# Nanobody substitutions against a cupin barrel

The target is the Cupin 2 conserved barrel domain protein from Caldicellulosiruptor.

Target sequence: MPKRNIKEEPVMFGDPGFSSWGIAYYKKGQKNIVERHTHDCDEYYFVLEGKLKVTSEDKEYILEKGDMLWTKMGDFHEIVEALEDTTMFWLEGPLMGKRRKGHQYEL

Starting nanobody, numbered sequentially along the chain rather than by an antibody scheme: EVQLVESGGGLVQAGESLRLSCAASGSISDALLLGWYRQPPGKQREGVAAILIFGVPIYAESVKGRFAISKANAKNTVYLQMNSLRPEDTAVYYCKVFVNLRQYWGQGTQVTVSS

Here is the predicted structure of the unmutated complex.
């Protein structure tokens, strides 16, 4: 499942060689933050503060502090709305297949 | 600015254990990522283990069940416990910390595993 509760799933196995990362800030009530898209890598969102409405493969999830979203390469995902002032740390895994560039925070 | 100093490397025989340490010159309690990476002879640097925000550890498949990453915030130190070492674990091991919106690397420590 793309949403993970860290207390229930405390360990990951994968490739720790991340290609890019950043911090995003959203204001409460901000909508249509990142339109539906896909990447040629895995992507990870960690909500540090606030509350964020997202989709993964067209299913809606609410992320709060301590929640993460893990979207696999090729999964469609979207950031729909910041339900509170939100700070989010994001990471992208290694680029595979060279189908697309990373997210806009990748220079 | 954060400086990272790795220690604990050395020459060991296959099947033995080593514990690497990475001492940071500043606080790591707010780090978004703490990690260990290695460069085997003649190969590119590869990821070994990381602690992500909220304490989530991630391990490369090649070290699953043998290596354990941990940290001690009071000592500003990240550890890599390496058990059941194999000759293919021979590499320069690097510590990485993502803190204060910046990525920092150590200078590396050599681990050599003889058969």
């Amino acid at each position: 499942m793309p949403k993970r509760n860290i207390k229930e799933e405390p360990v990951m196995f994968g490739d720790p060689g991340f290609s890019s990362w950043g911090i995003a800030y959203y204001k409460k009530g901000q909508k249509n933050i990142v339109e539906r898209h896909t990447h040629d890598c895995d992507e990870y969102y960690f909500v540090l503060e606030g509350k964020l409405k997202v989709t993964s493969e067209d299913k809606e999830y609410i992320l709060e502090k301590g929640d993460m979203l893990w979207t696999k390469m090729g999964d469609f995902h979207e950031i729909v709305e910041a339900l509170e002032d939100t700070t989010m740390f994001w990471l992208e895994g290694p680029l595979m297949g060279k189908r697309r560039k990373g997210h806009q925070y990748e220079l | 600015e954060v400086q990272l100093v790795e220690s604990g490397g050395g020459l060991v025989q296959a099947g033995e254990s080593l514990r690497l340490s990475c001492a940071a010159s500043g606080s790591i309690s707010d780090a978004l990522l703490l990690g260990w990476y290695r460069q085997p002879p003649g190969k590119q640097r590869e990821g070994v283990a990381a602690i992500l925000i909220f304490g989530v550890p991630i391990y490369a498949e090649s070290v699953k069940g043998r290596f354990a990453i941990s940290k001690a915030n009071a000592k500003n130190t990240v550890y890599l416990q390496m058990n059941s070492l194999r000759p293919e674990d021979t590499a320069v091991y690097y510590c990485k910390v993502f803190v204060n919106l910046r990525q920092y690397w150590g200078q590396g420590t050599q681990v050599t595993v003889s058969s």

All structures and outcomes here are computed predictions that no measurement has verified.

## CDR2 and the target's hydrophobic strands

Problem: Does I58Y hurt binding to the target?

Solution: Yes, predicted binding suffers relative to the starting design, which remains the baseline. The binder's I58 lies against target M12 and G14, whereas the tyrosine mutant cannot be placed reliably. A large ring may fit poorly here.

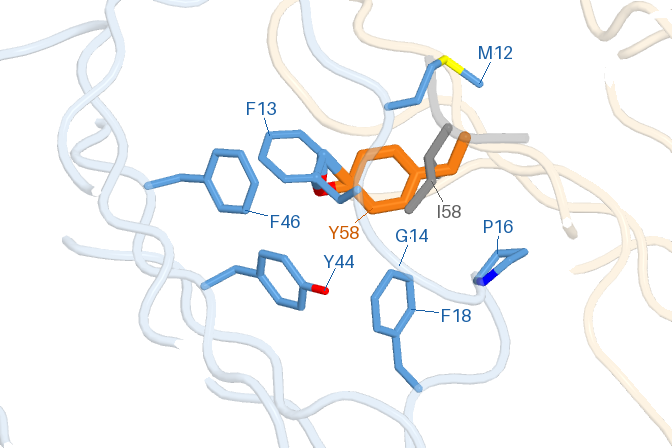
I58Y, with the old side chain in gray, the new one in orange and target residues including M12, G14, P16 and Y44 in blue. Throughout, dashed lines are the polar contacts of just the one model drawn; some don't hold up in repeat predictions, and the text doesn't count them.

Problem: How would I53R change the binder's engagement with the target?

Solution: It weakens the modelled engagement. The binder's I53 meets target F46 and L48, and with arginine the arrangement becomes uncertain. A long, charged side chain probably makes a poor partner for these nonpolar residues.

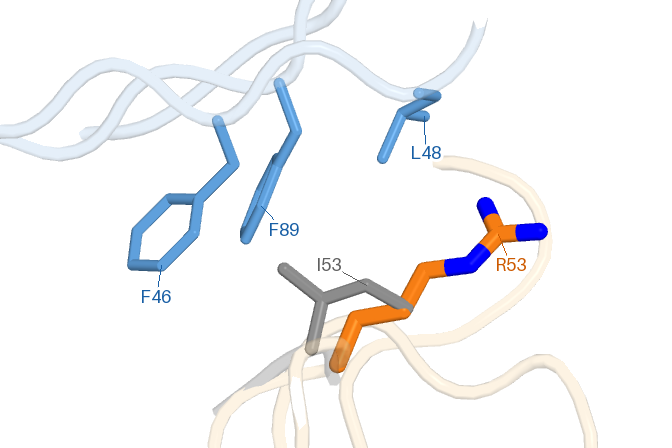
I53R laid onto the earlier design's pose, beside target F46, L48 and F89.

Problem: Judge the F54V mutant: does binding drop?

Solution: Yes, it is predicted to drop. The binder's F54 spans target I6, F46, L48 and G66. The mutant has no dependable binding geometry, and valine may be too short to cover that patch.

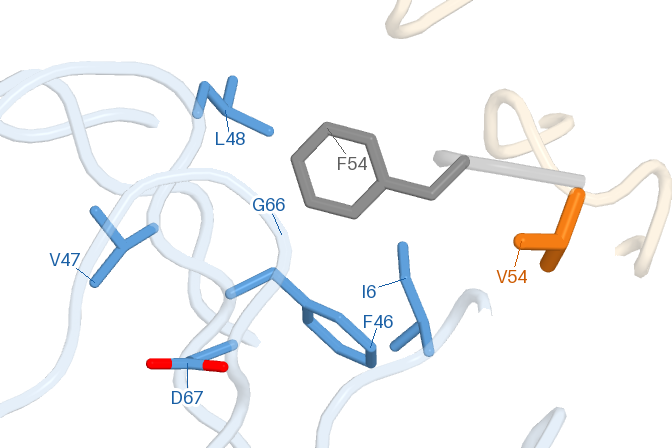
F54V among target residues including I6, F46, L48 and G66.

Problem: How does I53L compare with the baseline in affinity?

Solution: Its expected affinity falls short. Isoleucine's contacts with target F46 and L48 give way to an uncertain placement. Leucine has the same size and similar hydrophobicity but branches farther from the backbone, which suggests that shape matters here.

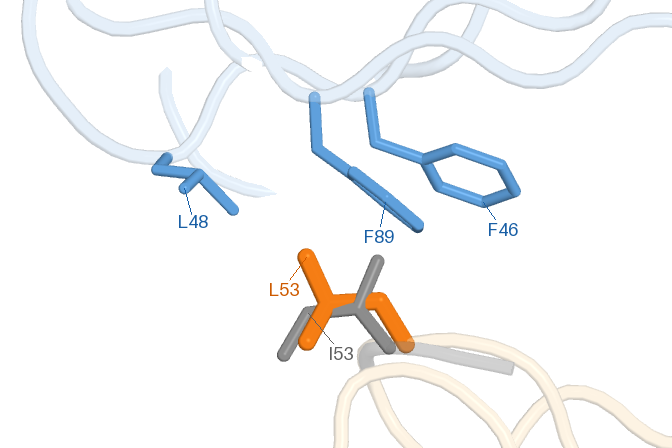
I53L beside target F46, L48 and F89.

Problem: Would L52S bind better or worse than the baseline?

Solution: Worse, by prediction. The binder's L52 rests against target F18, F46 and L91, and no trustworthy arrangement emerges with serine. A small, polar side chain presumably leaves this hydrophobic cluster poorly covered.

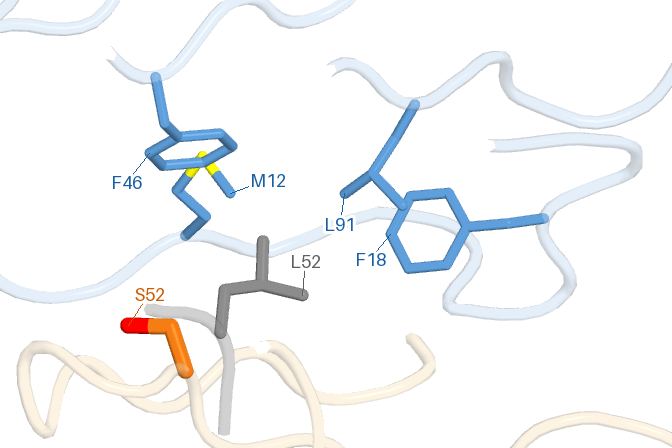
L52S laid onto the earlier design's pose, with target M12, F18, F46 and L91.

Problem: Would F54L compromise the binder's hold?

Solution: Yes, the computed hold loosens, so the starting design is still the baseline. It is unclear whether leucine keeps the contacts with target I6, F46, L48 and G66, because the mutant's placement is doubtful. Alongside F54V, this suggests that hydrophobicity alone cannot replace the broad, flat ring.

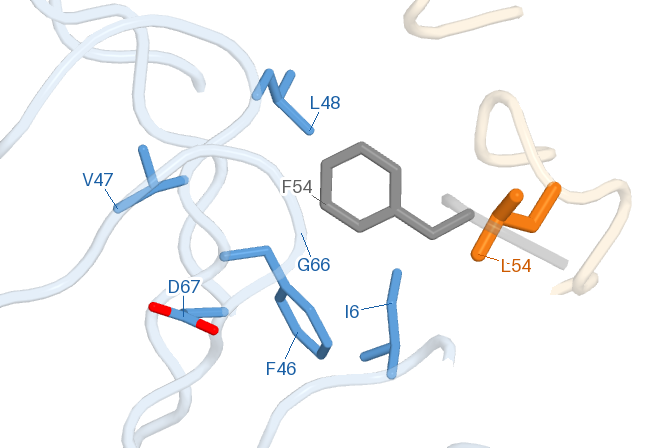
F54L among target residues including I6, F46, L48 and G66.

Problem: Does V56F hurt binding?

Solution: No, it is predicted to help greatly, and this mutant becomes the baseline. Valine reaches only target I6 and M12. Phenylalanine keeps both and adds R4, N5, P10, F46 and M68, while the binder's framework Y37 gains packing against target P16. The ring appears to fill space that valine leaves empty.

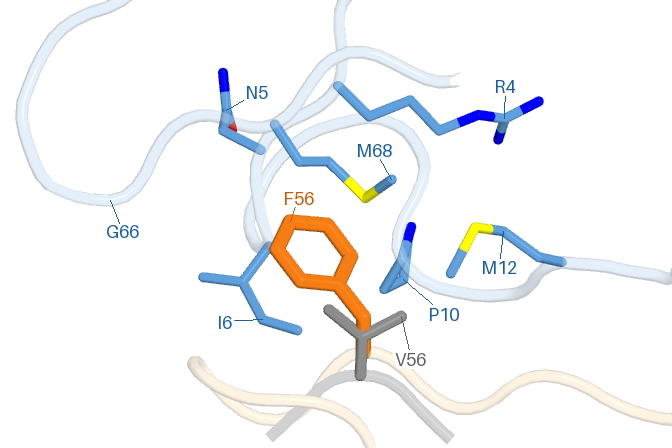
V56F with target residues including R4, N5, I6, P10, M12 and M68.

## CDR3 beside target W21

Problem: How would F98L change engagement with the target?

Solution: It strengthens predicted engagement and joins V56F in the baseline. Either side chain at this CDR3 position touches target W21 and F89, and the binder's I53 now reaches F89 too. The smaller leucine may let CDR2 settle closer, though its own contacts do not explain the gain.

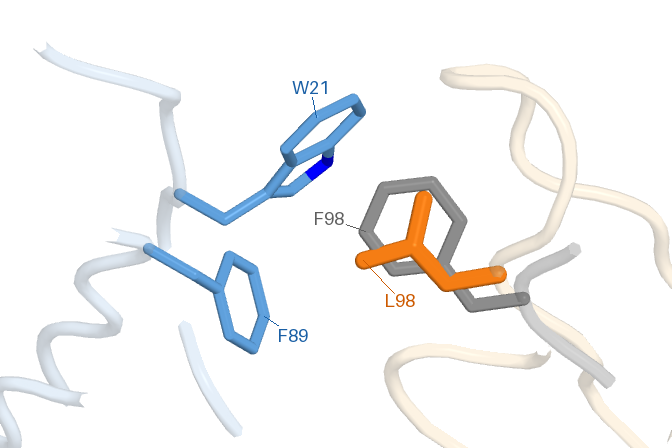
F98L beside target W21 and F89.

## The CDR2 strand and tip

Problem: Judge the Y59L mutant: does binding drop?

Solution: No, modelled binding holds about steady, and the baseline keeps tyrosine. Leucine gives up target V11 but retains the F13 contact and the backbone hydrogen bonds to M12 and G14. Those bonds need no particular side chain, which may explain the tolerance.

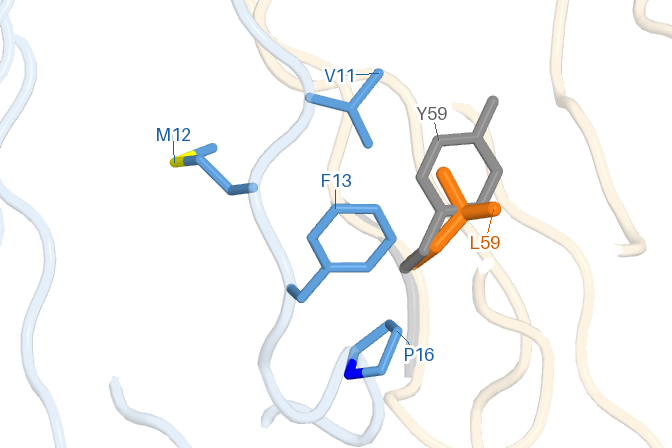
Y59L with target V11, M12, F13 and P16.

Problem: How does F54S compare with the baseline in affinity?

Solution: Its predicted affinity falls far short. In this baseline, the binder's F54 covers target F46, V47, L48 and G66, while the serine mutant has no reliable placement. Like valine and leucine, serine lacks the ring this patch seems to favor, and it is polar as well.

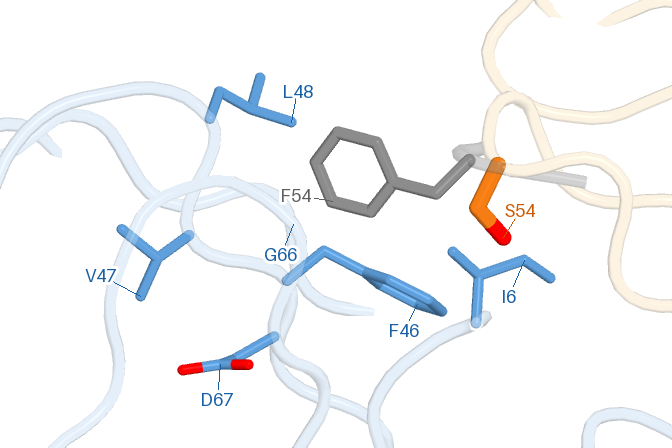
F54S laid onto the earlier design's pose, near target F46, V47, L48 and G66.

Problem: Would I53P bind better or worse than the baseline?

Solution: It is expected to bind better, and the substitution is carried forward. Proline keeps target F46 and F89 but loses L48. Nearby, binder F54 gains target K65, and binder F56 loses target F46. These exchanges do not clearly explain the improvement. Proline is compact and restricts the backbone, so it may steady the loop in a shape that isoleucine, leucine and arginine support less well.

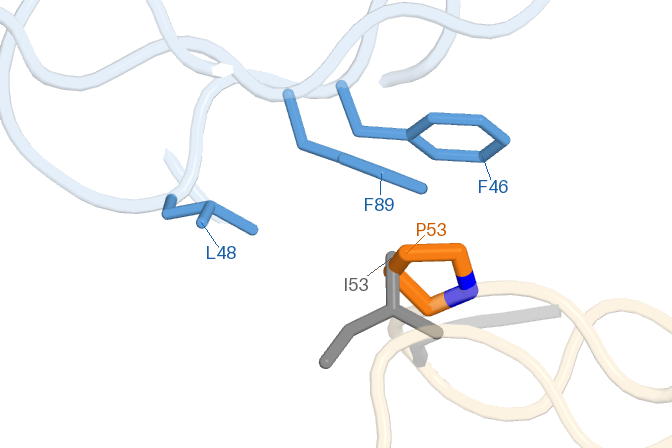
I53P beside target F46, L48 and F89.

Problem: Would Y59R compromise the binder's hold?

Solution: Unlikely; the computed hold is about the same, and tyrosine stays. Like leucine, arginine loses target V11 while preserving the F13 contact and the backbone bonds to M12 and G14. That even a charged residue is tolerated suggests the main chain does much of the work.

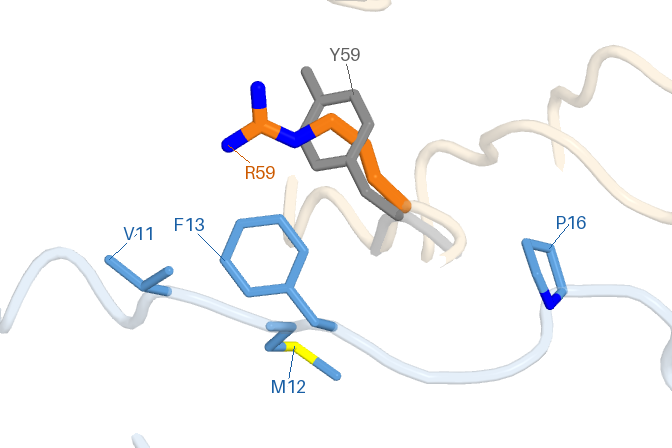
Y59R with target V11, M12, F13 and P16.

Problem: Does P53Y hurt binding?

Solution: Yes, predicted binding suffers badly, so proline stays. Tyrosine touches target F46 and L48, whereas proline touches F46 and F89. Added bulk and lost backbone restraint could both contribute, consistent with a position that is particular about shape.

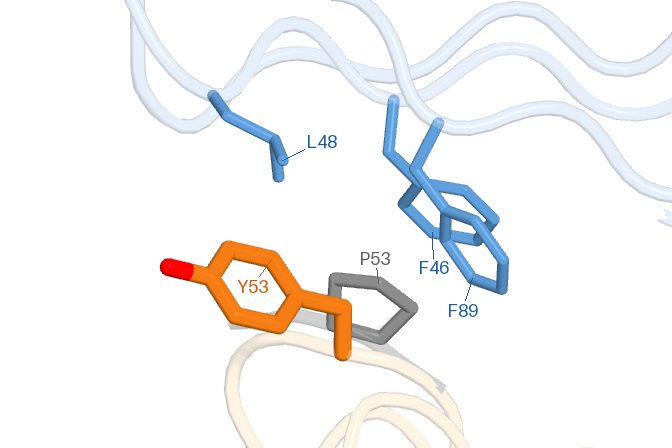
P53Y beside target F46, L48 and F89.

## CDR3 beside target I23

Problem: How would L101Y change engagement with the target?

Solution: It leaves modelled engagement essentially unchanged, and the baseline keeps leucine. The binder's L101 meets target W21 and I23, while tyrosine meets only I23. Reaching W21 from this position therefore seems dispensable.

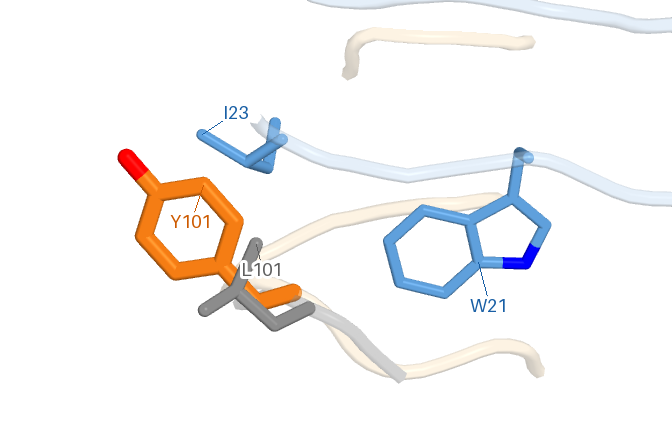
L101Y beside target W21 and I23.

## CDR2 along the target's N-terminal segment

Problem: Judge the G55I mutant: does binding drop?

Solution: Yes, it is predicted to drop sharply, and glycine stays. The binder's G55 only grazes target I6. Isoleucine contacts I6, V11 and F46, but the binder now sits differently on the target. Glycine permits backbone angles that are difficult for a branched residue, so isoleucine may distort the turn or crowd the interface. New contacts need not mean a better fit.

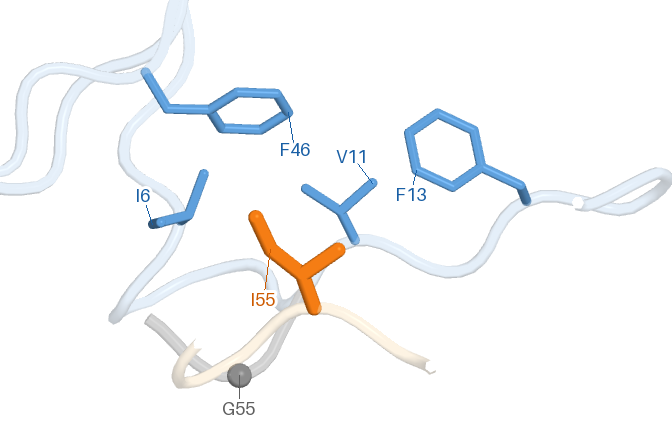
G55I with target I6, V11, F13 and F46.

Problem: How does P57V compare with the baseline in affinity?

Solution: It outperforms the baseline in predicted affinity and is kept. Proline lies against target P10 and V11 and forms a backbone hydrogen bond with M12. Valine loses that packing but bonds through its backbone to both P10 and M12. Unlike proline, it has an amide hydrogen to donate, which plausibly extends the pairing with the target's strand. In the binder's framework, E61 gains contact with target F13, and Y37 loses its packing against target P16.

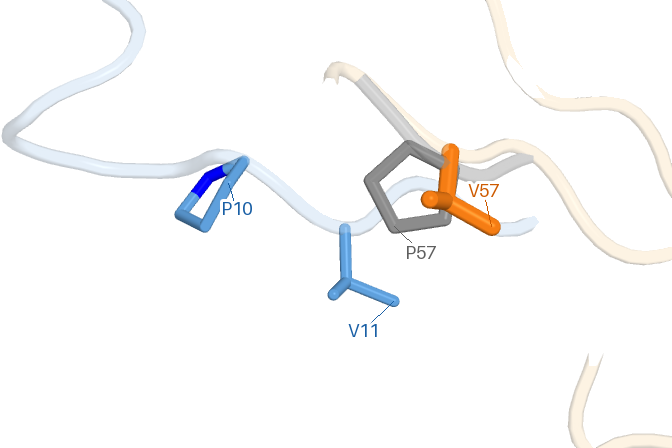
P57V beside target P10 and V11.

## The whole interface

The best design overall carries I53P+V56F+P57V+F98L. It is predicted to bind far better than the starting nanobody, and its interface is modelled with confidence. In this complex, binder P53 also touches target L48, and binder F56 again reaches target F46.

Final sequence: EVQLVESGGGLVQAGESLRLSCAASGSISDALLLGWYRQPPGKQREGVAAILPFGFVIYAESVKGRFAISKANAKNTVYLQMNSLRPEDTAVYYCKVLVNLRQYWGQGTQVTVSS

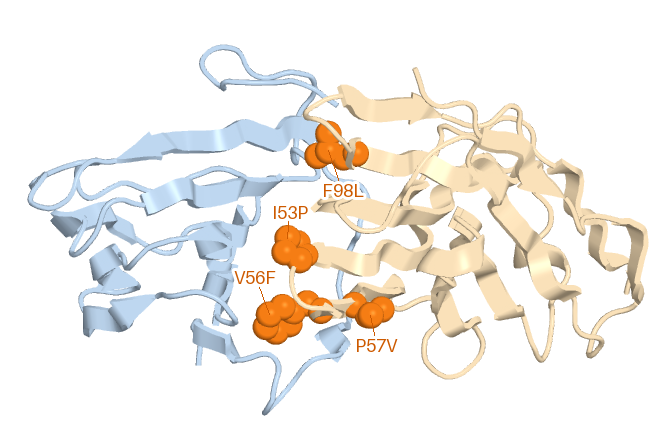
The whole final complex, with the target in pale blue, the binder in pale orange and the side chains that differ from the start as orange spheres.

The predictions favor a binder whose CDR2 covers the hydrophobic surface around target F46 and pairs its backbone with the target's P10 to G14 segment. For that coverage, they favor phenylalanine at binder positions 54 and 56, leucine at 52 and isoleucine at 58, with a compact proline at 53 and glycine at 55. For the pairing, they favor valine at 57, probably for its free backbone amide. In CDR3, leucine at 98 suits target W21 and F89 better than phenylalanine does. There is more latitude at binder position 59, which accepts leucine or arginine, and at 101, which accepts tyrosine.

The predictions argue against trading the binder's ring at 54 for a smaller side chain, placing serine at 52, using arginine, leucine or tyrosine at 53, and adding bulk with isoleucine at 55 or tyrosine at 58.